The binder covers a mostly helical surface of its target, nucleotidyltransferase substrate binding protein like protein. Leucine, valine and aromatic side chains lie there alongside charged and polar ones, and a few loop residues complete the site.

Target sequence: MRDDSLRFQDIQSAIENIEKYSKCTRQEFMQNELLQVWVVHHLQMIGKAARGISSESRERLSSIPWPKIIGLRNILVHHYFSIDPEEIWRVLEMDIPKLKADLEKITASTNGKDK

Starting sequence of the 94-residue minibinder: GPDEVLEEVEALSPEELREMAYEGTIPAIQEMIEELFARGEGAFEIMEEKVEKMNSPHKKKMFEVLKKIRNTPGLTFKEKVLKQILYLMKLQKQ

Predicted starting complex, target first:
Amino acid sequence: MRDDSLRFQDIQSAIENIEKYSKCTRQEFMQNELLQVWVVHHLQMIGKAARGISSESRERLSSIPWPKIIGLRNILVHHYFSIDPEEIWRVLEMDIPKLKADLEKITASTNGKDK
Amino acid sequence: GPDEVLEEVEALSPEELREMAYEGTIPAIQEMIEELFARGEGAFEIMEEKVEKMNSPHKKKMFEVLKKIRNTPGLTFKEKVLKQILYLMKLQKQ
């Protein structure tokens, strides 16, 4: 298996889904628990994929805060009786755009197909 | 309450259902519904997984209602998805 590439693809796909499901205002997000749960699923997918990336690749891509990203899987487990929608919104607003930008730099630096 | 919301949802015409559950919702909800439509019968298991994670005093009733809607004869697949979504959204606002 090509080691980390599938995991990076999983992260990119989850970000694309999150962007679709966060086309809303903060107020709209806070008022819709089903939407909050929907977004949480994809955040957890990011954390799971990131956990599967090799330490070598993580060291090479050290601008990405891997412990924080991997932790997305675990933070939401502690809210057994409630989802913390303000924490989720902060991740959507602050962390997801940074992760997307960092992944795009990786894609740009590989510069597509070589001829 | 839960039973009153279900009665409201069950009384909707197909056109009213589409308006309230889809066309009159925000783009984020429309995208969520499109994902469910694409999953076919797997959509119902996805809906149950999401309800399990919700923090609602009505969770047990939500599962009962989702199952009832899924098993209602005469509803199309899309109508089942829309009724489930609308029920959950309306119940959350109570």

Every structure and binding outcome here is a computed prediction, with no affinity measurement behind it. Each mutant is made from, and compared with, the best design so far, called the parent sequence. Swaps always refer to the binder.

## Mutant 1: p.Glu31Ala

This swap removes an acidic side chain from binder helix 3. The starting design has no reliable placement on the target, so its contacts are unknown. The predicted effect on binding is unfavorable. The mutant cannot be placed either, leaving the result unexplained.

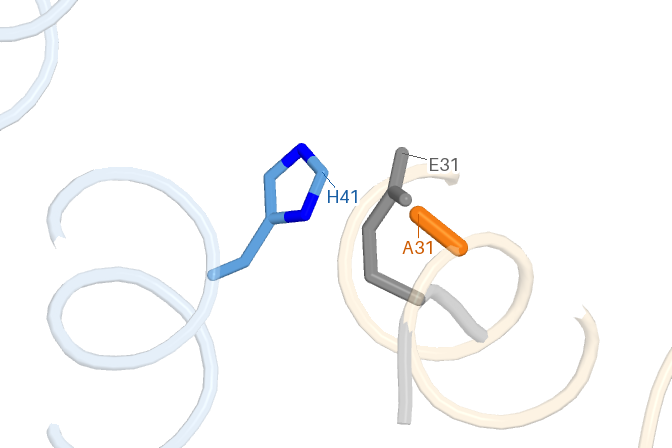
The p.Glu31Ala swap near target His41, with the old binder overlaid on the new pose, the old side chain gray, the new one orange and target residues blue. Only one of the repeated predictions is pictured each time, with dashes for its possible hydrogen bonds; a bond that most other predictions lack is treated as absent in the text.

## Mutant 2: p.Ile26Glu and p.Glu31Asp

A hydrophobic loop residue becomes acidic, and the helix 3 glutamate is shortened. This variant of the parent sequence is predicted to be a weaker binder. Its pose is uncertain, and neither swap can be blamed alone.

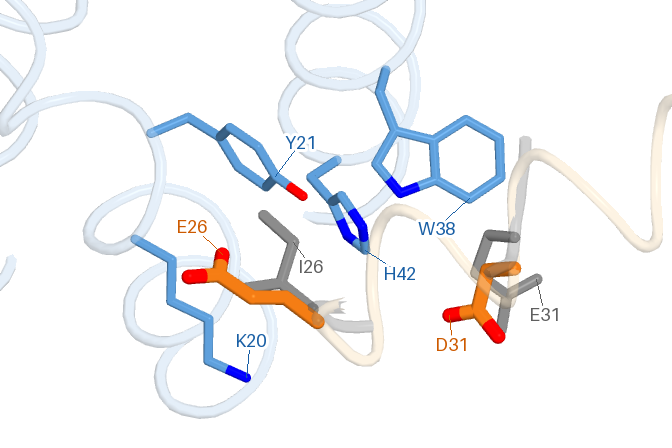
The p.Ile26Glu and p.Glu31Asp swaps, overlaid on the new pose, with target Lys20, Tyr21, Trp38 and His42.

## Mutant 3: p.Gln92His

An imidazole ring replaces an amide in binder helix 6, whose partners are undefined. Predicted affinity is diminished versus the parent sequence. No dependable pose emerges to explain why.

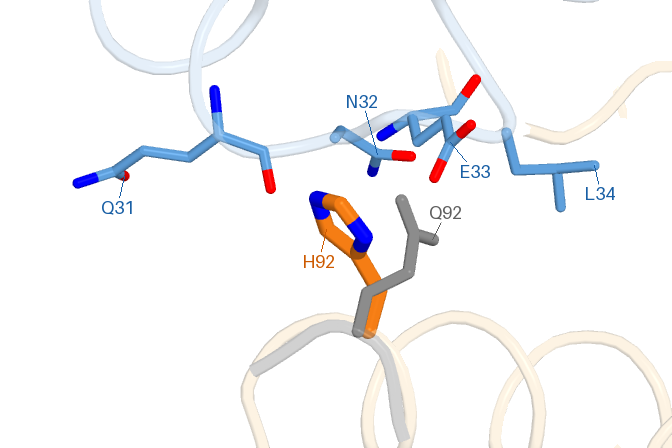
The p.Gln92His swap with target Gln31, Asn32, Glu33 and Leu34.

## Mutant 4: p.Ile29Gln

A branched hydrophobic residue in binder helix 3 becomes polar. Against the parent sequence, the computed outcome is a loss. Contacts cannot be assigned before or after.

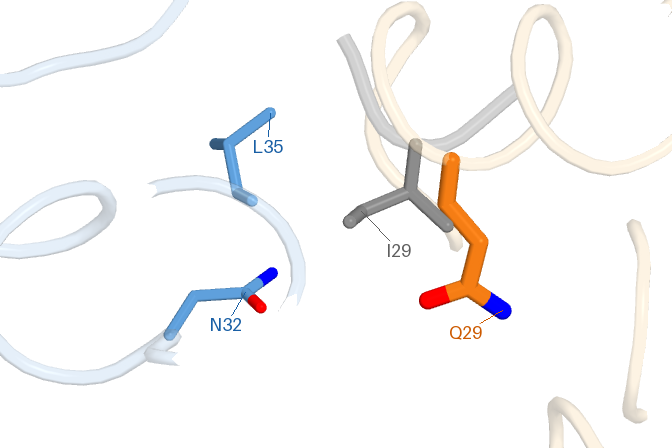
The p.Ile29Gln swap with target Asn32 and Leu35.

## Mutant 5: p.Ala28Pro

Proline replaces a helix 3 alanine with no established contacts. The swap is modelled as unfavorable for binding, and the placement stays unresolved. Proline lacks a backbone amide hydrogen and might disturb the helix.

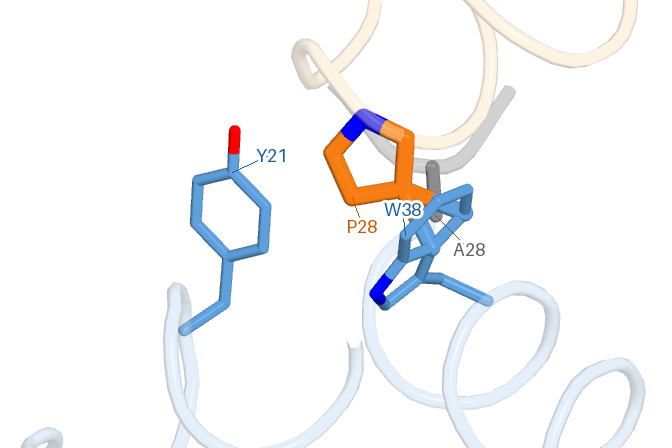
The p.Ala28Pro swap, overlaid on the new pose, with target Tyr21 and Trp38.

## Mutant 6: p.Ile26Arg

The binder's loop isoleucine gives way to a long, positive side chain. The mutant is expected to bind more weakly than the parent sequence. Without a trustworthy pose for either, the cause remains open.

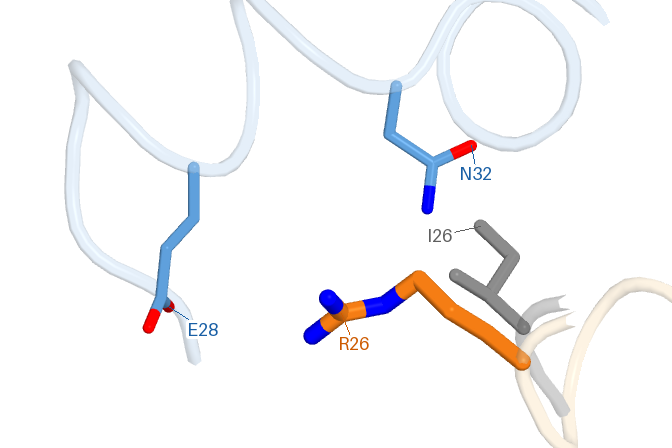
The p.Ile26Arg swap, overlaid on the new pose, with target Glu28 and Asn32.

## Mutant 7: p.Met32Phe

A rigid aromatic ring replaces a flexible methionine in binder helix 3. Computed affinity falls below that of the parent sequence. Both complexes are too uncertain to show how either side chain fits.

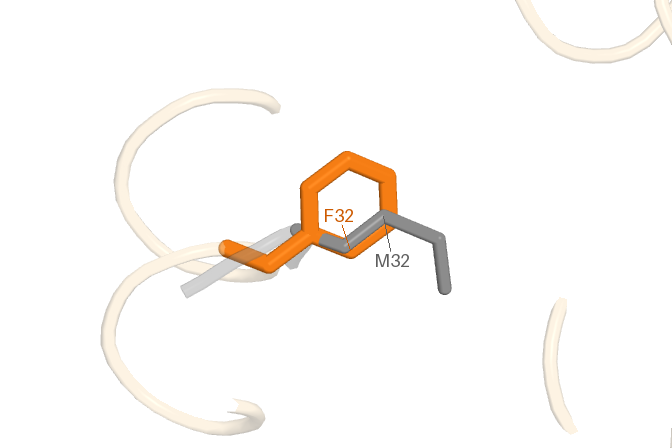
The p.Met32Phe swap, overlaid on the new pose, with no target residue close enough to draw.

## Mutant 8: p.Asn55Arg

Arginine replaces an asparagine in a binder loop, again without known partners. Relative to the parent sequence, the predicted outcome is a gain, and the swap is carried forward.

The binder now has a credible pose. Its Arg55 backbone hydrogen-bonds to target Glu33, and the residue rests against target Glu33 and Phe81 while hydrogen-bonding to the backbone of target Tyr80 and Ile83. Arginine combines long reach with a tip rich in hydrogen-bond donors, which may help this particular sequence settle on the target.

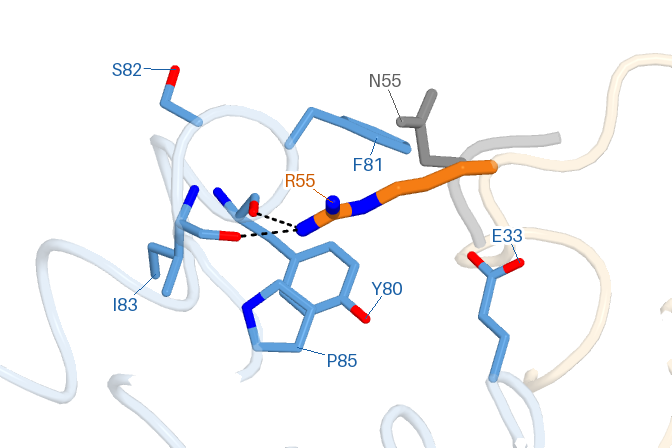
The p.Asn55Arg swap with target Glu33, Tyr80, Phe81 and Ile83.

## Mutant 9: p.Glu31Ala and p.Met89Leu

Binder Glu31 lies against target Lys20 and Tyr21 and forms a salt bridge with target Lys23. Met89, in binder helix 6, only grazes target Asn32. The pair of swaps is predicted to be favorable, and both join the parent sequence.

Ala31 keeps the packing without the salt bridge, Leu89 remains marginal, and binder Met32 gains contact with target Leu35. The salt bridge therefore seems dispensable, but neither swap can take the credit alone. The alanine swap fares worse by itself in mutant 1, though in a different background.

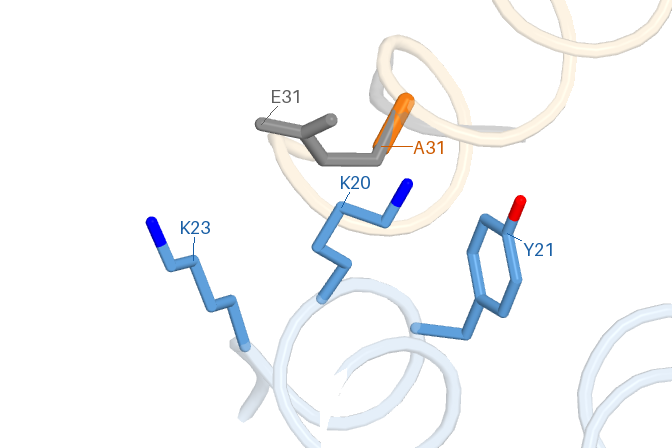
The p.Glu31Ala swap with target Lys20, Tyr21 and Lys23.

## Mutant 10: p.Met32Glu

This swap changes a methionine that nestles against target Leu34, Leu35 and Trp38. The mutant is predicted to be a far weaker binder than the parent sequence, and it no longer adopts a reliable pose. The likely cost is stripping water from a carboxylate among hydrophobic neighbors that cannot offset its charge.

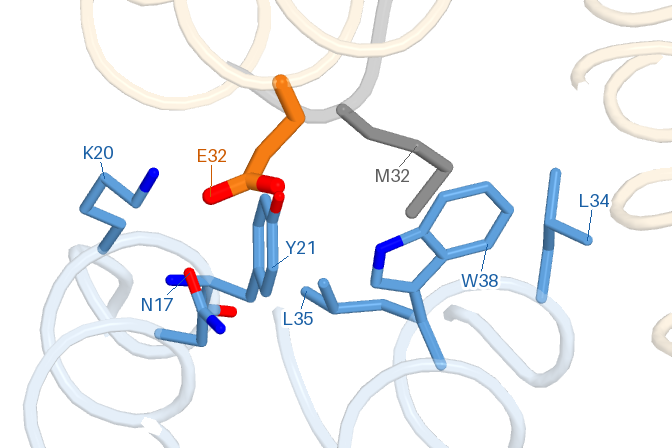
The p.Met32Glu swap, overlaid on the earlier pose, with target Tyr21, Leu34, Leu35 and Trp38.

## Mutant 11: p.Lys50Ile

Lys50, in binder helix 4, leans on target Val37 and Trp38. With isoleucine there, predicted affinity is greatly improved over the parent sequence, and the swap is kept.

Ile50 touches the same residues. Binder Lys53 now meets target Tyr80, and binder Ile85 and Leu89 meet target Leu34. Meanwhile, binder Met32 loses target Leu35, and binder Arg55 loses its hydrogen bond to the target Tyr80 backbone. Isoleucine probably covers the nonpolar patch without the cost of burying a charge. Notice that two residues can have identical neighbors yet suit them very differently.

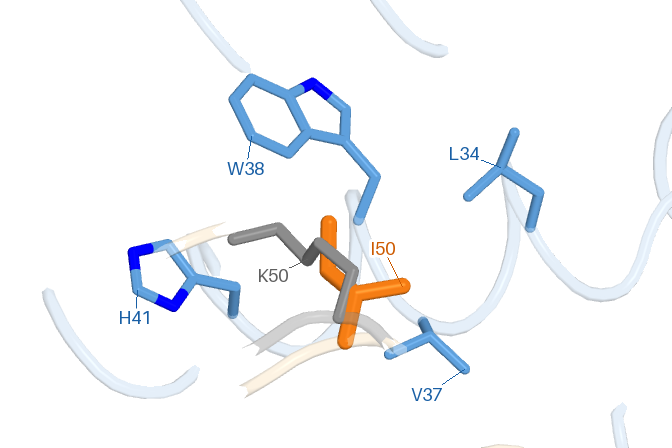
The p.Lys50Ile swap with target Leu34, Val37, Trp38 and His41.

## Mutant 12: p.Ala28Asp

The binder's small Ala28 sits against target Tyr21 and Leu35. Compared with the parent sequence, the computed outcome for aspartate is a large loss.

Asp28 keeps those neighbors, touches target Cys24 and hydrogen-bonds to its backbone. Binder Glu35 gains hydrogen bonds to target Tyr21 and His42, but binder Ile26 and Ile29 lose target Glu28 and Leu35, respectively. The added hydrogen bonds apparently cannot repay the cost of forcing a charge into a snug, largely nonpolar spot.

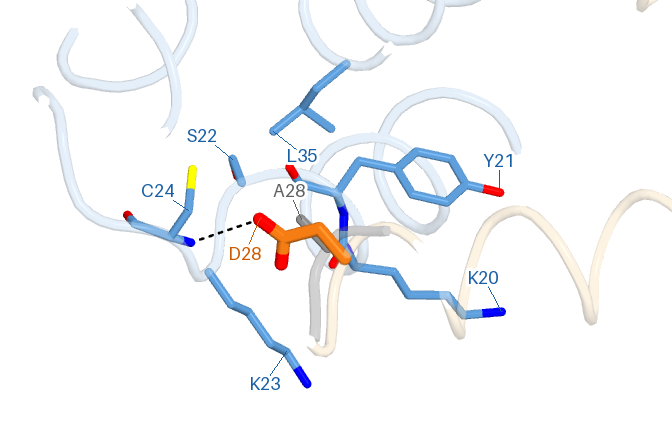
The p.Ala28Asp swap with target Tyr21, Cys24 and Leu35.

## Mutant 13: p.Met54Gln and p.Lys59Arg

Met54, in a binder loop, contacts target Glu33, while Lys59, in binder helix 5, just brushes target Phe81. Together the swaps are predicted to be unfavorable.

The new residues keep those contacts, but hydrogen bonds to the target backbone disappear, from binder Lys53 to target Leu76 and from binder Gln92 to target Glu33. These indirect losses may explain the result, though the swaps cannot be judged separately.

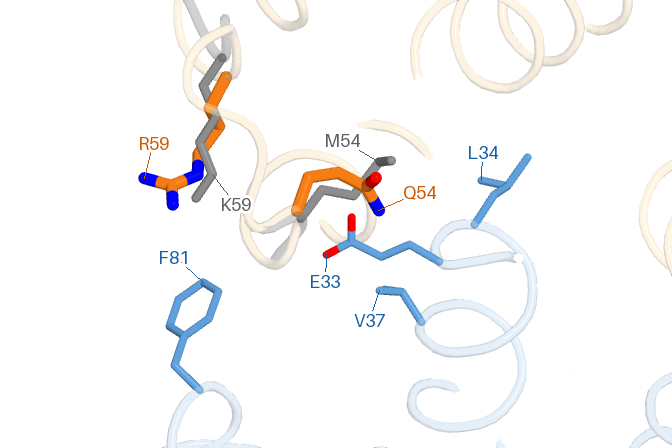
The p.Met54Gln and p.Lys59Arg swaps with target Glu33, Leu34, Val37 and Phe81.

## Mutant 14: p.Arg55Asn

This swap restores the starting residue. Binder Arg55 currently packs against target Glu33 and Phe81, hydrogen-bonds to the backbone of target Phe81 and Ile83, and bonds to Glu33 through its own backbone. The mutant is predicted to bind about as well as the parent sequence, which keeps Arg55.

Asn55 retains only the backbone bond to target Glu33. Binder Lys53 loses target Leu76 and Tyr80, while binder Ile50 gains target His41 and binder Met54 gains target Leu34 and Val37. That packing may compensate, suggesting that arginine matters less once the surrounding interface has improved.

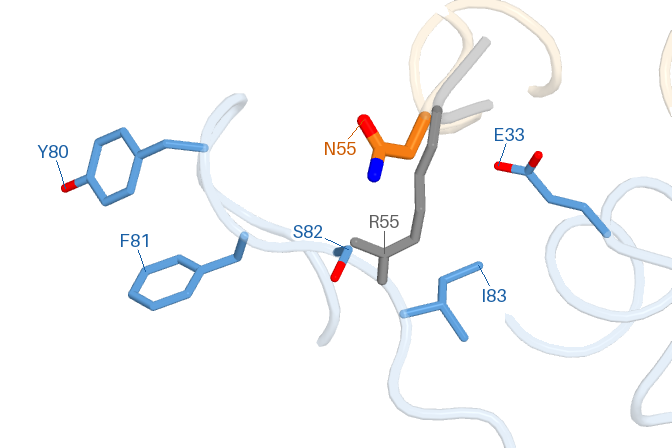
The p.Arg55Asn swap with target Glu33, Tyr80, Phe81 and Ile83.

## Mutant 15: p.Ala31Thr

Binder Ala31 rests on target Lys20 and Tyr21. With threonine, modelled affinity is diminished versus the parent sequence.

Thr31 has the same partners, but binder Ile29 loses target Leu35, and binder Gln92 loses its packing against target Asn32 and its bond to the target Glu33 backbone. Threonine branches close to the backbone and suits helices less well than alanine, so it may shift helix 3.

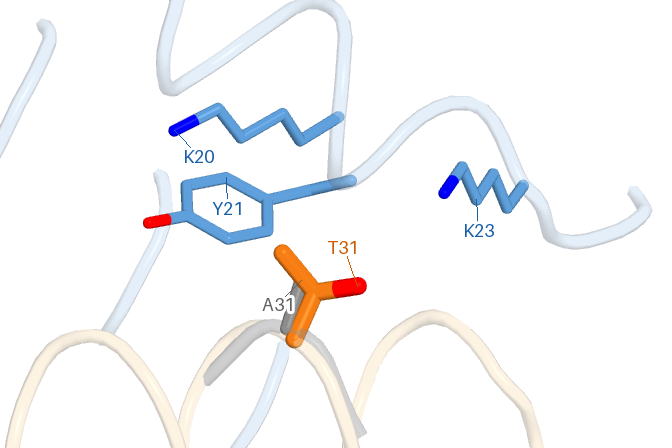
The p.Ala31Thr swap with target Lys20, Tyr21 and Lys23.

## Mutant 16: p.Ile29Ala and p.Met32Tyr

Binder Ile29 covers target Leu35, and binder Met32 contacts target Leu34 and Trp38. Against the parent sequence, the predicted outcome for this pair is a large loss.

Ala29 only skims target Asn32, while Tyr32 keeps methionine's partners and adds target Tyr21. Binder Lys53 loses its bond to the target Leu76 backbone, and binder Gln92 lets go of target Asn32. A gap at position 29, crowding at position 32, or both could be responsible.

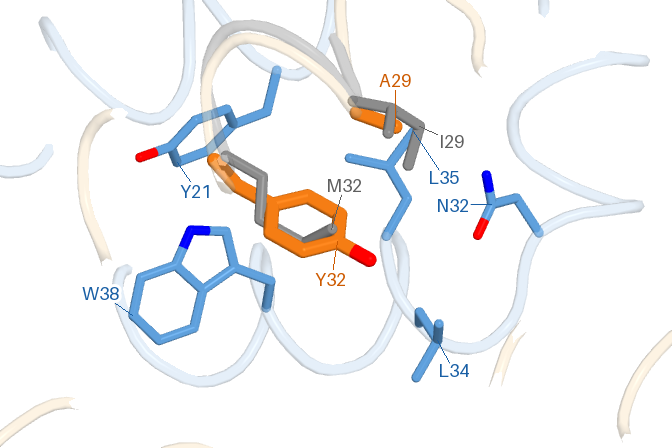
The p.Ile29Ala and p.Met32Tyr swaps with target Tyr21, Asn32, Leu34, Leu35 and Trp38.

## Mutant 17: p.Gln92His

In the current parent sequence, Gln92 touches and hydrogen-bonds to target Asn32, and also bonds to the backbone of target Glu33 and Leu34. Histidine is computed to be unfavorable for binding.

His92 packs against target Asn32 and Glu33 and bonds to the backbone of target Gln31 and Glu33, giving up the bonds to Asn32 and Leu34. Its rigid ring probably cannot reproduce the geometry of glutamine's flexibly attached amide.

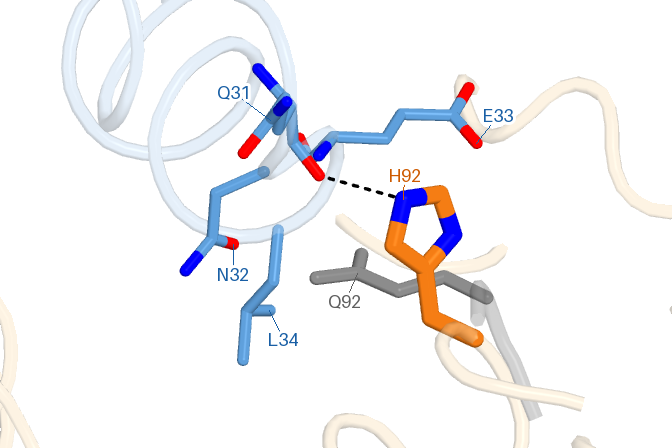
The p.Gln92His swap with target Gln31, Asn32, Glu33 and Leu34.

## Mutant 18: p.Leu89Val

Binder Leu89 lies against target Leu34. The valine mutant is predicted to be a weaker binder than the parent sequence. Val89 scarcely reaches that leucine, suggesting that this position needs length as well as hydrophobicity.

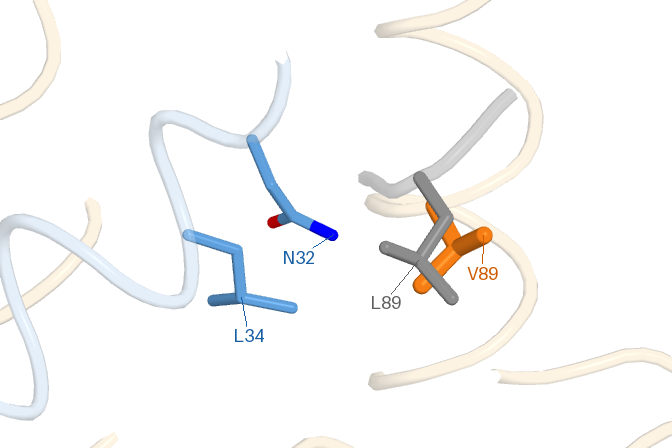
The p.Leu89Val swap with target Asn32 and Leu34.

## Mutant 19: p.Leu36Phe

Leu36, in binder helix 3, contacts target Trp38. With phenylalanine, expected affinity drops relative to the parent sequence. Phe36 still meets the tryptophan, but binder Ile85 loses target Leu34, so the larger ring may disturb neighboring packing.

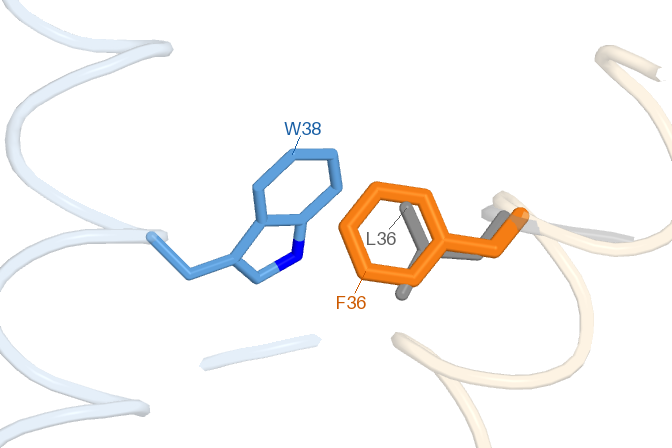
The p.Leu36Phe swap with target Trp38.

## The resulting design

The best design overall is mutant 11, which carries p.Glu31Ala, p.Lys50Ile, p.Asn55Arg and p.Met89Leu. It is predicted to bind far better than the start, with a confidently modelled interface.

Final sequence: GPDEVLEEVEALSPEELREMAYEGTIPAIQAMIEELFARGEGAFEIMEEIVEKMRSPHKKKMFEVLKKIRNTPGLTFKEKVLKQILYLLKLQKQ

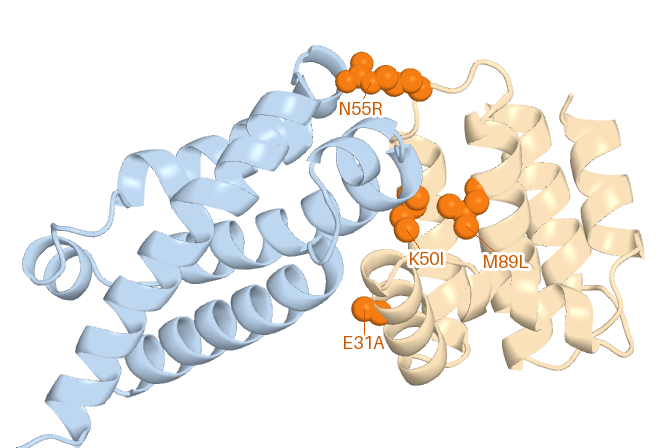
The whole final complex, with the target pale blue, the binder pale orange and side chains that differ from the start as orange spheres.

## What this target wants

The predictions favor aliphatic side chains over the target's Leu34, Leu35, Val37 and Trp38. Binder Ile50 covers Val37 and Trp38 and gives the clearest predicted gain from a single swap. Binder Leu36 and Ile46 also meet target Trp38, while binder Ile85, Leu88 and Leu89 gather around target Leu34. The binder's flexible Met32 bridges these groups, and its Ile29 covers target Leu35. Beside target Tyr21, the models favor small alanines at binder positions 28 and 31 in the final background.

Around this patch, the favored polar residues reach the target's backbone: binder Gln92 at target Glu33 and Leu34, binder Lys53 at target Leu76, and binder Arg55 at target Phe81 and Ile83. Asparagine serves about equally well at position 55 once the other swaps are present.

The predictions argue most strongly against acidic residues at binder positions 28 and 32, lysine at 50, and alanine at 29 combined with tyrosine at 32. They also disfavor threonine at 31, phenylalanine at 36, valine at 89 and histidine at 92. Overall, they favor nonpolar side chains of the right size on the hydrophobic patch, with hydrogen bonds placed around its edge.